Mutating a nanobody against 4-carboxymuconolactone decarboxylase

The starting design is a 122-residue nanobody that sits against a helical face of 4-carboxymuconolactone decarboxylase from Hyphomicrobiales. All structures and binding outcomes here are computed predictions rather than measurements.

Target sequence: MRRLIGENNYRERSEHVRSFGAELQEVAEQFVFEEVWMREGLDWRSRSLLCLGALTARGMWRPLRLHLHGAFNNGLTETEIREAIIHLAVYCGFPNASEANHVVEQVLAERRRPEPDAKE

Starting nanobody: EVQLQASGGGLVQAGGSLRLSCAASGSDRPFRYMAWYRQSPGKERELVAKSLRRRTYAADSVKGRFTISNDAAKNTVDLQMNSLKPEDTAVYYCNAALLISDGGLFSINQVWGQGTQVTVSS

Here is the predicted structure of the unmutated complex.
């Protein structure tokens, strides 16, 4: 888990405190898996690219960081991510594309660090 | 680090049975989705069976012969393979996917195990 989303994101996601919105979260998670991502008409790496584009266009940088980890785990390469952001600059504007690049640099640094498991 | 360990492969005669097992480690939470894929030489990796919560699916080519089952408490998924045929010979891979959320935005992150060889002799 930690390598999938980075240490800080993993720690926040793994806490077992049931939030006020937990029931909505469970319904949304069921819909996301069963009705959207499990559909056969588009593969998961392509779906990840759509998410990166939407989040970059909306300027949602914290969710973008999470989805970049997911994109790498779904088989996207650094080269493909670089090309995607260059492409997005045309449609989202250069400031948003530049900020997305900064988020990619952060994600790459997180993925290169040894996983500091627990007491390590 | 999340890891999947596949086991149970081997050599079996046609008509025989084999049970593959996949165990997840490095996660404090059970996976919502686990699946088995296979890849024959020169072919693309293909879905064999999947388990999502309490629902299961098997590909048409193995339906009625292969059964996927999961144990959320042990964080494992097994593939029971019956009536094996030579065309079932392949490297079998287990796969899991995690839903990661931040502010209601969801990311699907998949993880792959190392393959286990299944060889079905005539």
């Amino acid at each position: 888990m930690r390598r999938l989303i980075g240490e800080n994101n993993y720690r926040e996601r793994s806490e077992h405190v049931r939030s006020f919105g937990a029931e909505l979260q469970e319904v949304a998670e069921q819909f996301v898996f069963e009705e959207v991502w499990m559909r056969e008409g588009l593969d998961w790496r392509s779906r990840s690219l759509l998410c990166l584009g939407a989040l970059t266009a909306r300027g949602m940088w914290r969710p973008l960081r999470l989805h970049l980890h997911g994109a790498f785990n779904n088989g996207l390469t650094e080269t493909e991510i670089r090309e995607a952001i260059i492409h997005l600059a045309v449609y989202c504007g250069f400031p948003n594309a530049s900020e997305a690049n900064h988020v990619v640099e952060q994600v790459l640094a997180e993925r290169r660090r040894p996983e500091p498991d627990a007491k390590e | 680090e999340v890891q999947l360990q596949a086991s149970g492969g081997g050599l079996v005669q046609a008509g025989g049975s084999l049970r593959l097992s996949c165990a997840a480690s490095g996660s404090d939470r059970p996976f919502r989705y686990m699946a088995w894929y296979r890849q024959s030489p020169g072919k693309e990796r293909e879905l064999v069976a999947k388990s999502l919560r309490r629902r299961t699916y098997a590909a048409d080519s193995v339906k009625g012969r292969f059964t996927i089952s999961n144990d959320a408490a042990k964080n494992t998924v097994d593939l029971q393979m019956n009536s094996l045929k030579p065309e079932d010979t392949a490297v079998y891979y287990c796969n899991a996917a995690l839903l990661i959320s931040d502010g209601g935005l969801f990311s699907i992150n998949q993880v792959w195990g190392q393959g286990t060889q299944v060889t079905v002799s005539s």

Numbering runs sequentially along each chain, without an antibody scheme. The nanobody's CDR3 loop supplies most of the interface, reaching the target's Val32, Phe33, Trp37 and Trp44 and its stretch from Met60 to Asn74. CDR1 and CDR2 lie beside the target's Glu29, Phe33, Glu34 and Met38.

Each step is compared with the current lead, initially this design. Mutated residues always belong to the binder, and the partners they touch belong to the target.

1. Ser27, which has no steady contact, goes to Thr, and Leu52, which rests on Phe33, Glu34 and Met38, goes to Tyr. For this variant, the interface is predicted to bind about the same. Thr27 stays clear and Tyr52 keeps the same partners, so the ring apparently fits without adding much. The lead is unchanged.

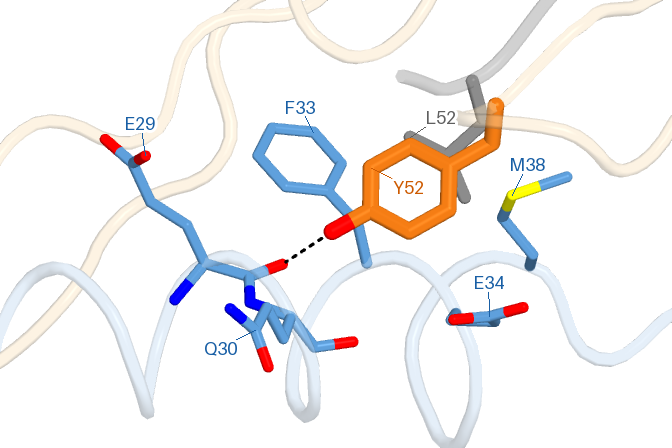
Leu52 to Tyr beside Phe33, Glu34 and Met38, with the old side chain gray, the new one orange and target residues blue. These views use one predicted model apiece and draw its polar contacts as dashes; the text goes by what most predictions agree on, which may be fewer bonds.

2. The mutations are Arg53 to Asn, Phe106 to Tyr and Ile108 to Val. Arg53 grazes Gln30 and Glu34. Phe106 lies against Gln25, Ala28, Glu29 and Val32, and Ile108 against Phe33, Trp37 and Trp44. With these mutations, the modelled association seems to improve. Asn53 hydrogen-bonds to Glu34, Tyr106 keeps Ala28 and Val32, and Val108 keeps its aromatic partners. Backbone hydrogen bonds from 106 to His67 and from 108 to Asn74 persist. The new bond may help, though the credit cannot be divided. This becomes the current lead.

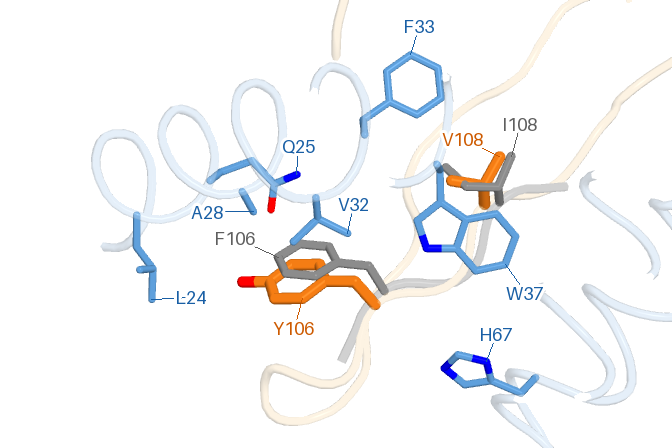
Phe106 to Tyr and Ile108 to Val near target Ala28, Val32, Phe33 and Trp37.

3. Tyr106, on Ala28 and Val32, goes to Arg, and Ser107, on His67, goes to Gly. If these mutations are made, predicted binding is likely to be far poorer. No reliable pose emerges. A charge may suit that nonpolar patch badly, and glycine may loosen the loop. Both are discarded.

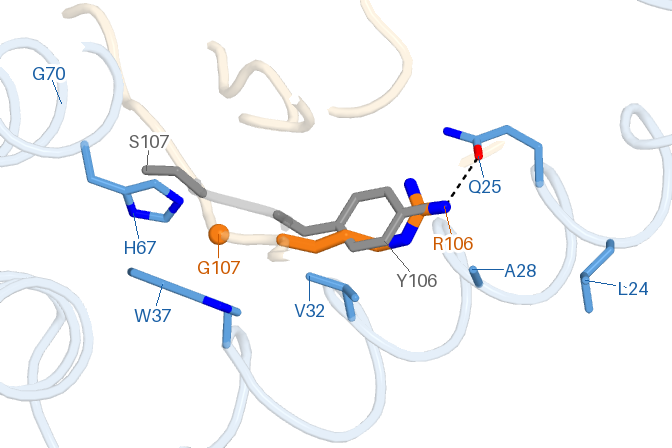
Tyr106 to Arg and Ser107 to Gly near target Ala28, Val32 and His67.

4. Arg32 goes to Phe and Leu99 to Ile. In the current lead, Arg32 forms salt bridges with Glu26, Glu29 and Glu34, while Leu99 nestles against Ala28, Glu29, Val32 and Phe33. Bearing these substitutions, the binder is predicted to bind much less strongly. Its placement becomes uncertain. Losing the charge could explain this, as could isoleucine's branching near the backbone. The lead stands.

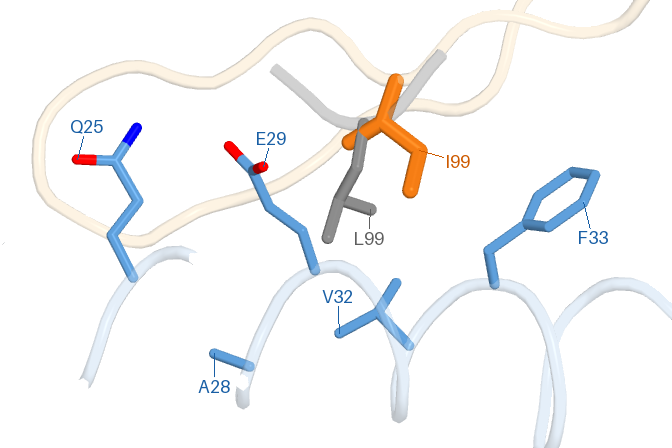
Leu99 to Ile beside target Ala28, Glu29, Val32 and Phe33.

5. Asn53, bonded to Glu34, returns to Arg, and Asp102, salt-bridged to Arg62, goes to Asn. For this variant, the computed interface binds about as before. Arg53 pairs with Glu26 and Glu34, while Asn102 leaves Arg62 for Glu12 and Leu66. Electrostatic gains and losses may cancel. Neither mutation is kept.

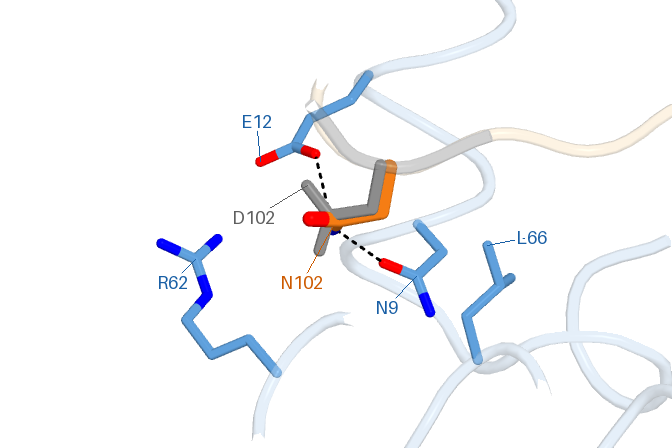
Asp102 to Asn near target Glu12, Arg62 and Leu66.

6. Gly26 goes to Leu, Arg32 to Lys and Leu52 to Ile. Gly26 has no steady partner, Arg32 bridges the glutamates, and Leu52 touches Met38. With these mutations, the predicted association seems to hold. Leu26 stays clear, Ile52 keeps Met38, and Lys32 rests on Phe33 without salt bridges. Positive charge near this acidic patch may suffice without exact pairing. The lead stays.

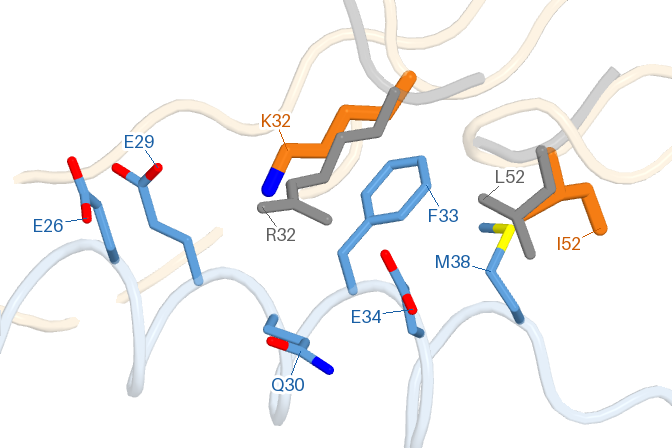
Arg32 to Lys and Leu52 to Ile near target Glu29, Phe33, Glu34 and Met38.

7. Gly26, away from the target, goes to Ser, and Arg32, among the glutamates, goes to Tyr. If these mutations are made, modelled binding is likely to be poorer. The pose shifts, Tyr32 touches only Phe33, and the binder's Arg29 loses its salt bridge to the target's Glu29. Unlike lysine, tyrosine removes the charge, a plausible cause. The variant is dropped.

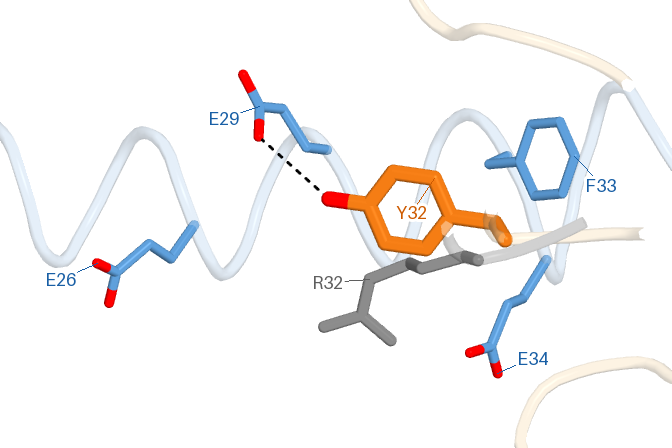
Arg32 to Tyr near target Glu26, Glu29, Phe33 and Glu34.

8. The mutations are Arg32 to Ile at the glutamates, Leu52 to Asn at Met38, and Tyr106 to Lys at Ala28 and Val32. Bearing them, the binder is expected to bind far less strongly. No dependable pose is found. Each mutation plausibly mismatches its surroundings, putting a nonpolar group by acids or a polar one by nonpolar surface. None is kept.

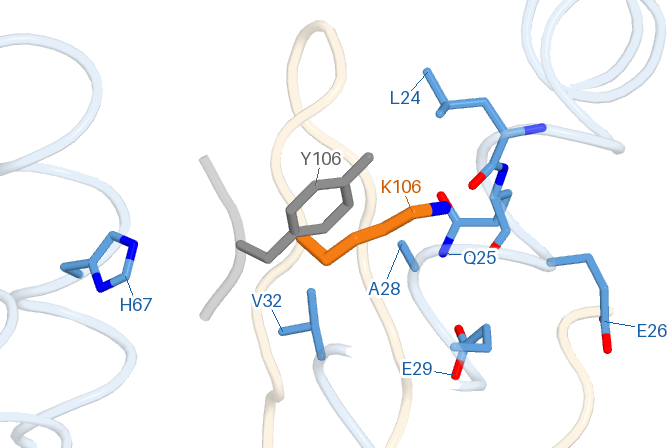
Tyr106 to Lys, laid onto the earlier design's pose, near target Ala28, Val32 and His67.

9. Val108, in the aromatic cluster, returns to Ile, and Asn109, hydrogen-bonded to Asn73 and the Gly70 backbone, goes to Asp. For this variant, the interface is predicted to bind worse. Ile108 keeps the same partners, while Asp109 retains Asn73 but loses Gly70. Aspartate lacks the amide's hydrogen-bond donor, which may matter, though the extra bulk at 108 could contribute. The lead stands.

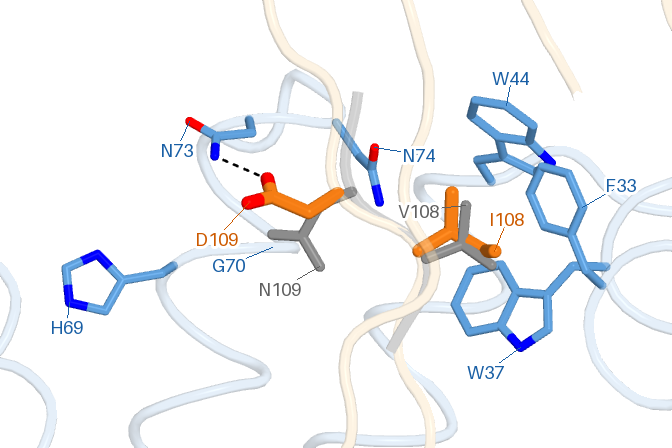
Val108 to Ile and Asn109 to Asp near target Trp44, Gly70, Asn73 and Asn74.

10. Ser107, on His67, goes to Thr, and Val108, on Phe33, Trp37 and Trp44, goes to Ala. With these mutations, the computed association seems to deteriorate. Thr107 adds Leu66 and Ala108 keeps its neighbours, but the binder's Tyr33 loses the target's Trp44. Alanine may underfill the aromatic pocket. The pair is dropped.

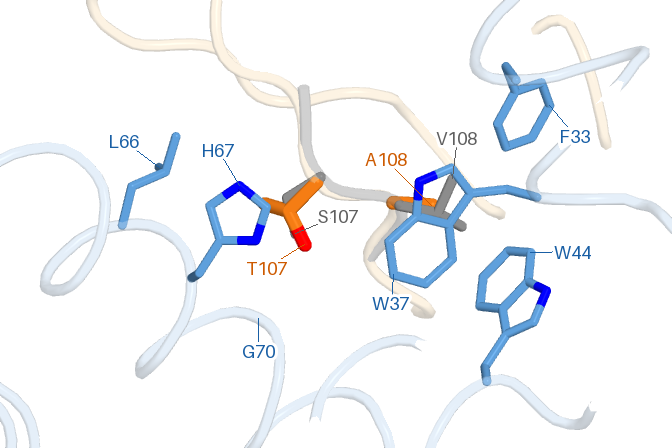
Ser107 to Thr and Val108 to Ala near target Phe33, Trp37, Trp44 and His67.

11. Arg32 goes to Lys at the glutamates, Leu52 to Ile at Met38, and Ser107 to Ala at His67. If these mutations are made, predicted binding is likely to be much poorer. The complex has no trustworthy pose. The first two were tolerated in step 6, alongside Leu26, so suspicion falls on losing the hydroxyl at 107, at least in this combination. The lead stays.

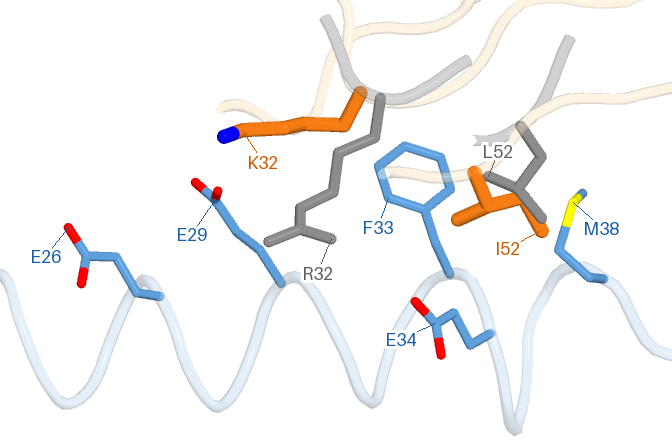
Arg32 to Lys and Leu52 to Ile near target Glu29, Phe33, Glu34 and Met38.

12. Asn53, bonded to Glu34, goes to Gly, and Ile100, on Leu66, goes to Glu. Bearing these substitutions, the binder is modelled to bind less strongly. The pose moves, Gly53 only brushes Glu34, and Glu100 still meets Leu66. The lost hydrogen bond or the charge against leucine could be responsible. Neither is kept.

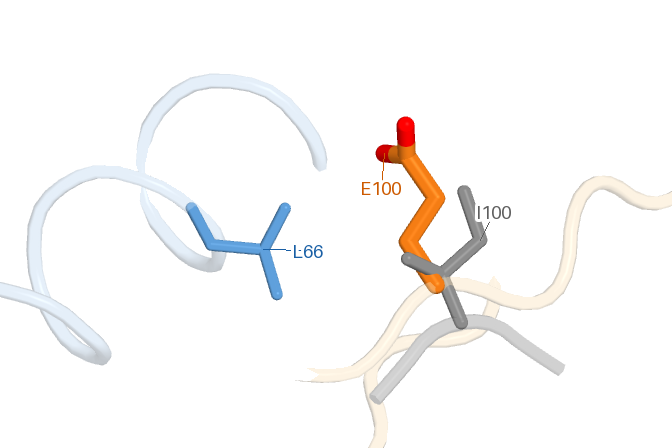
Ile100 to Glu beside target Leu66.

13. Arg55, now without a steady contact, goes to Lys, and Ser107, on His67, goes to Thr. For this variant, the interface is predicted to bind better. Lys55 stays clear, Thr107 keeps His67, and the binder's Leu105 gains a backbone hydrogen bond to that histidine. Threonine may stiffen the loop while preserving the hydroxyl, which also points to Ala108 as the liability in step 10. This becomes the current lead.

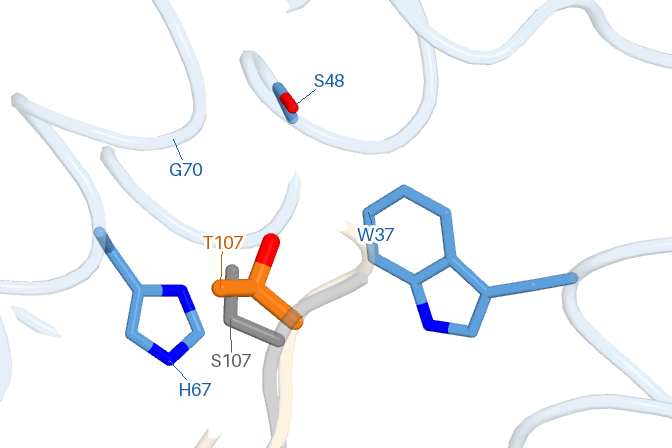
Ser107 to Thr near target Trp37 and His67.

14. Asp28 goes to Gln, and Leu99 and Ile100 both go to Asn. Asp28 has no steady partner, Leu99 lies on the patch around Val32 and Phe33, and Ile100 covers Leu66. With these mutations, the modelled association seems to deteriorate sharply. No pose is convincing. Polar amides probably replace this hydrophobic packing poorly. All three are discarded.

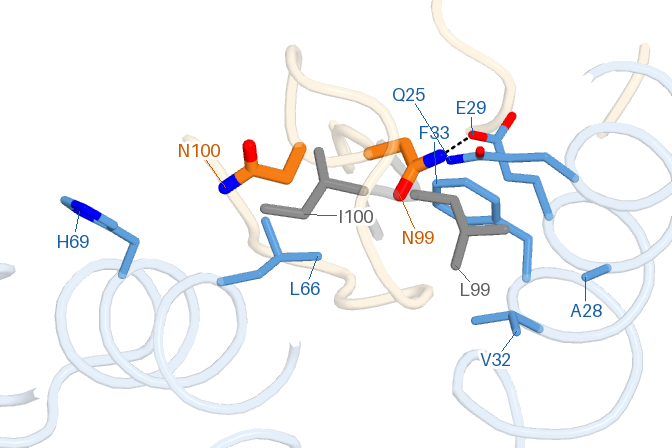
Leu99 and Ile100 to Asn near target Val32, Phe33 and Leu66.

15. Arg32, bridging the glutamates, goes to Asn, and Gly103, without a steady contact, goes to Asp. If these mutations are made, computed binding is likely to be poorer. Asp103 gains a salt bridge to Arg62, but Asn32 touches only Phe33. The new pairing apparently cannot offset losing the charge at 32. The lead stands.

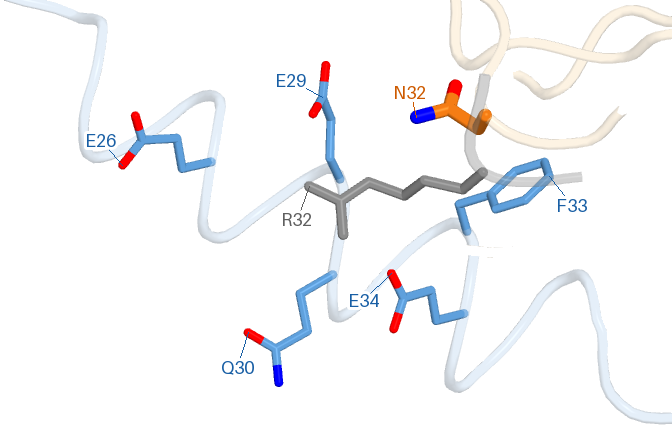
Arg32 to Asn near target Glu26, Glu29, Phe33 and Glu34.

16. Leu99, against Ala28, Glu29, Val32 and Phe33, goes to Asp, as does Ser101, which skims Leu66. Bearing these substitutions, the binder is predicted to bind far less strongly. Its position is unresolved. Asp99 would bury a charge beside another acid, a likely penalty. Neither is kept.

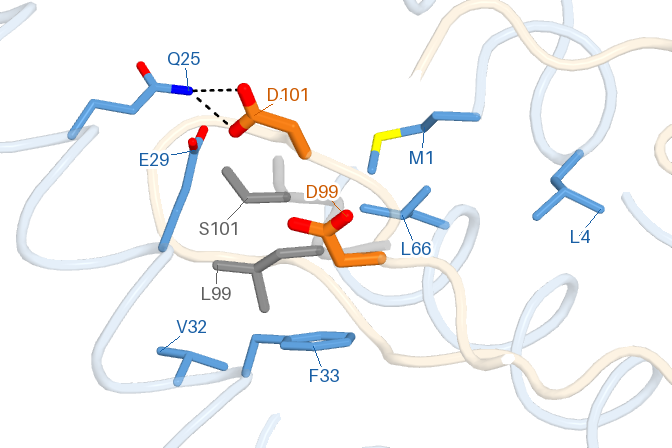
Leu99 and Ser101 to Asp near target Glu29, Val32, Phe33 and Leu66.

17. Gly26, clear of the target, goes to Arg, and Gln110, on Trp44, goes to Lys. For this variant, the interface is expected to bind much worse. No credible pose appears. Gly26 has tolerated a bulky leucine, so Lys110 is the likelier cause, though the contacts do not settle it. The lead stays.

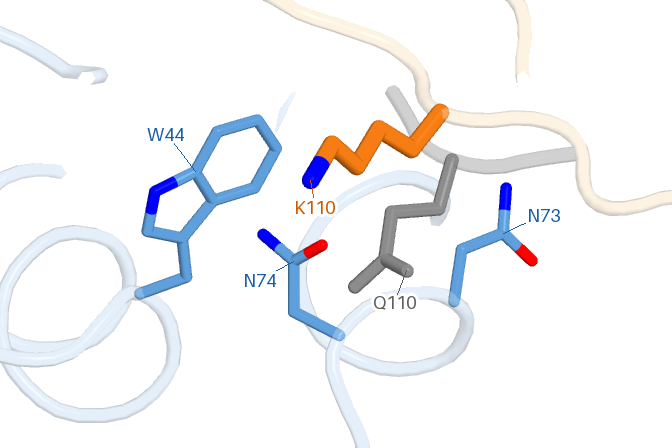
Gln110 to Lys near target Trp44, Asn73 and Asn74.

18. Leu98, without a steady contact, goes to Trp, and Asp102, touching Pro63 and salt-bridged to Arg62, goes to Glu. With these mutations, the predicted association seems to improve. Trp98 just reaches Phe33, while Glu102 keeps both partners and adds Leu66. The longer acid may pack better, although neither mutation is tested alone. Both are carried forward.

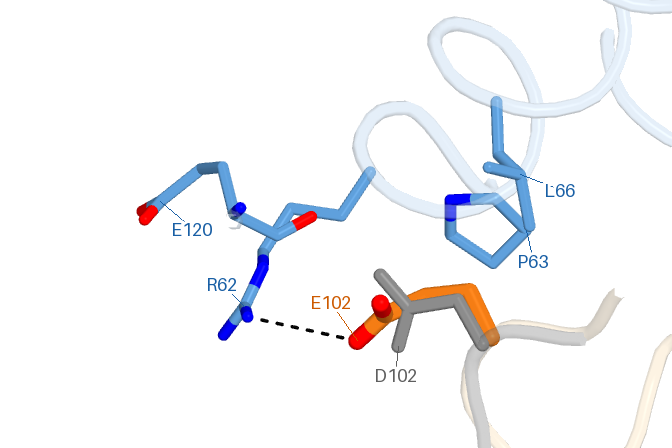
Asp102 to Glu near target Arg62, Pro63 and Leu66.

The best design is the one from step 18, carrying Asn53, Lys55, Trp98, Glu102, Tyr106, Thr107 and Val108. It is predicted to bind far better than the start, with moderate confidence in the modelled interface.

Final nanobody: EVQLQASGGGLVQAGGSLRLSCAASGSDRPFRYMAWYRQSPGKERELVAKSLNRKTYAADSVKGRFTISNDAAKNTVDLQMNSLKPEDTAVYYCNAAWLISEGGLYTVNQVWGQGTQVTVSS

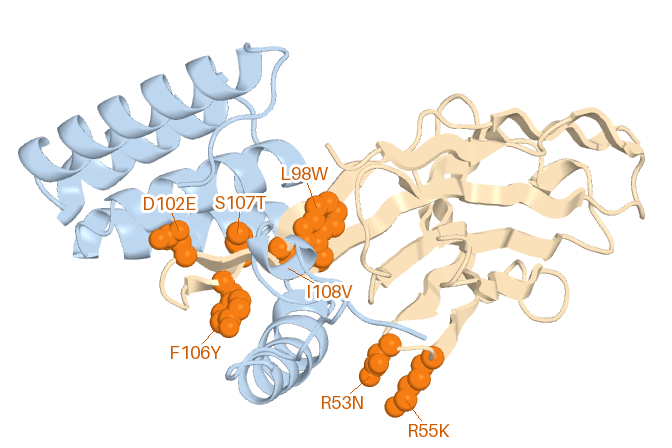
The final complex, with the target pale blue, the binder pale orange and side chains that differ from the start as orange spheres.

For this target, the predictions favor a hydrophobic CDR3 flanked by matching charges, though grouped mutations make each preference an inference. The binder's Leu99 and an aromatic at 106 cover the target's Val32 region, Ile100 covers Leu66, and Val108 fills the pocket of Phe33, Trp37 and Trp44. Around them, the predictions favor a positive residue at 32 for the target's glutamates, a hydrogen-bond donor at 53 for Glu34, glutamate at 102 for Arg62, threonine at 107 against His67, and neutral amides at 109 and 110 for Asn73 and Asn74. They argue against an uncharged residue at 32, polar or charged replacements at 99 and 100, positive charges at 106 and 110, an acid at 109, and shrinking 107 or 108.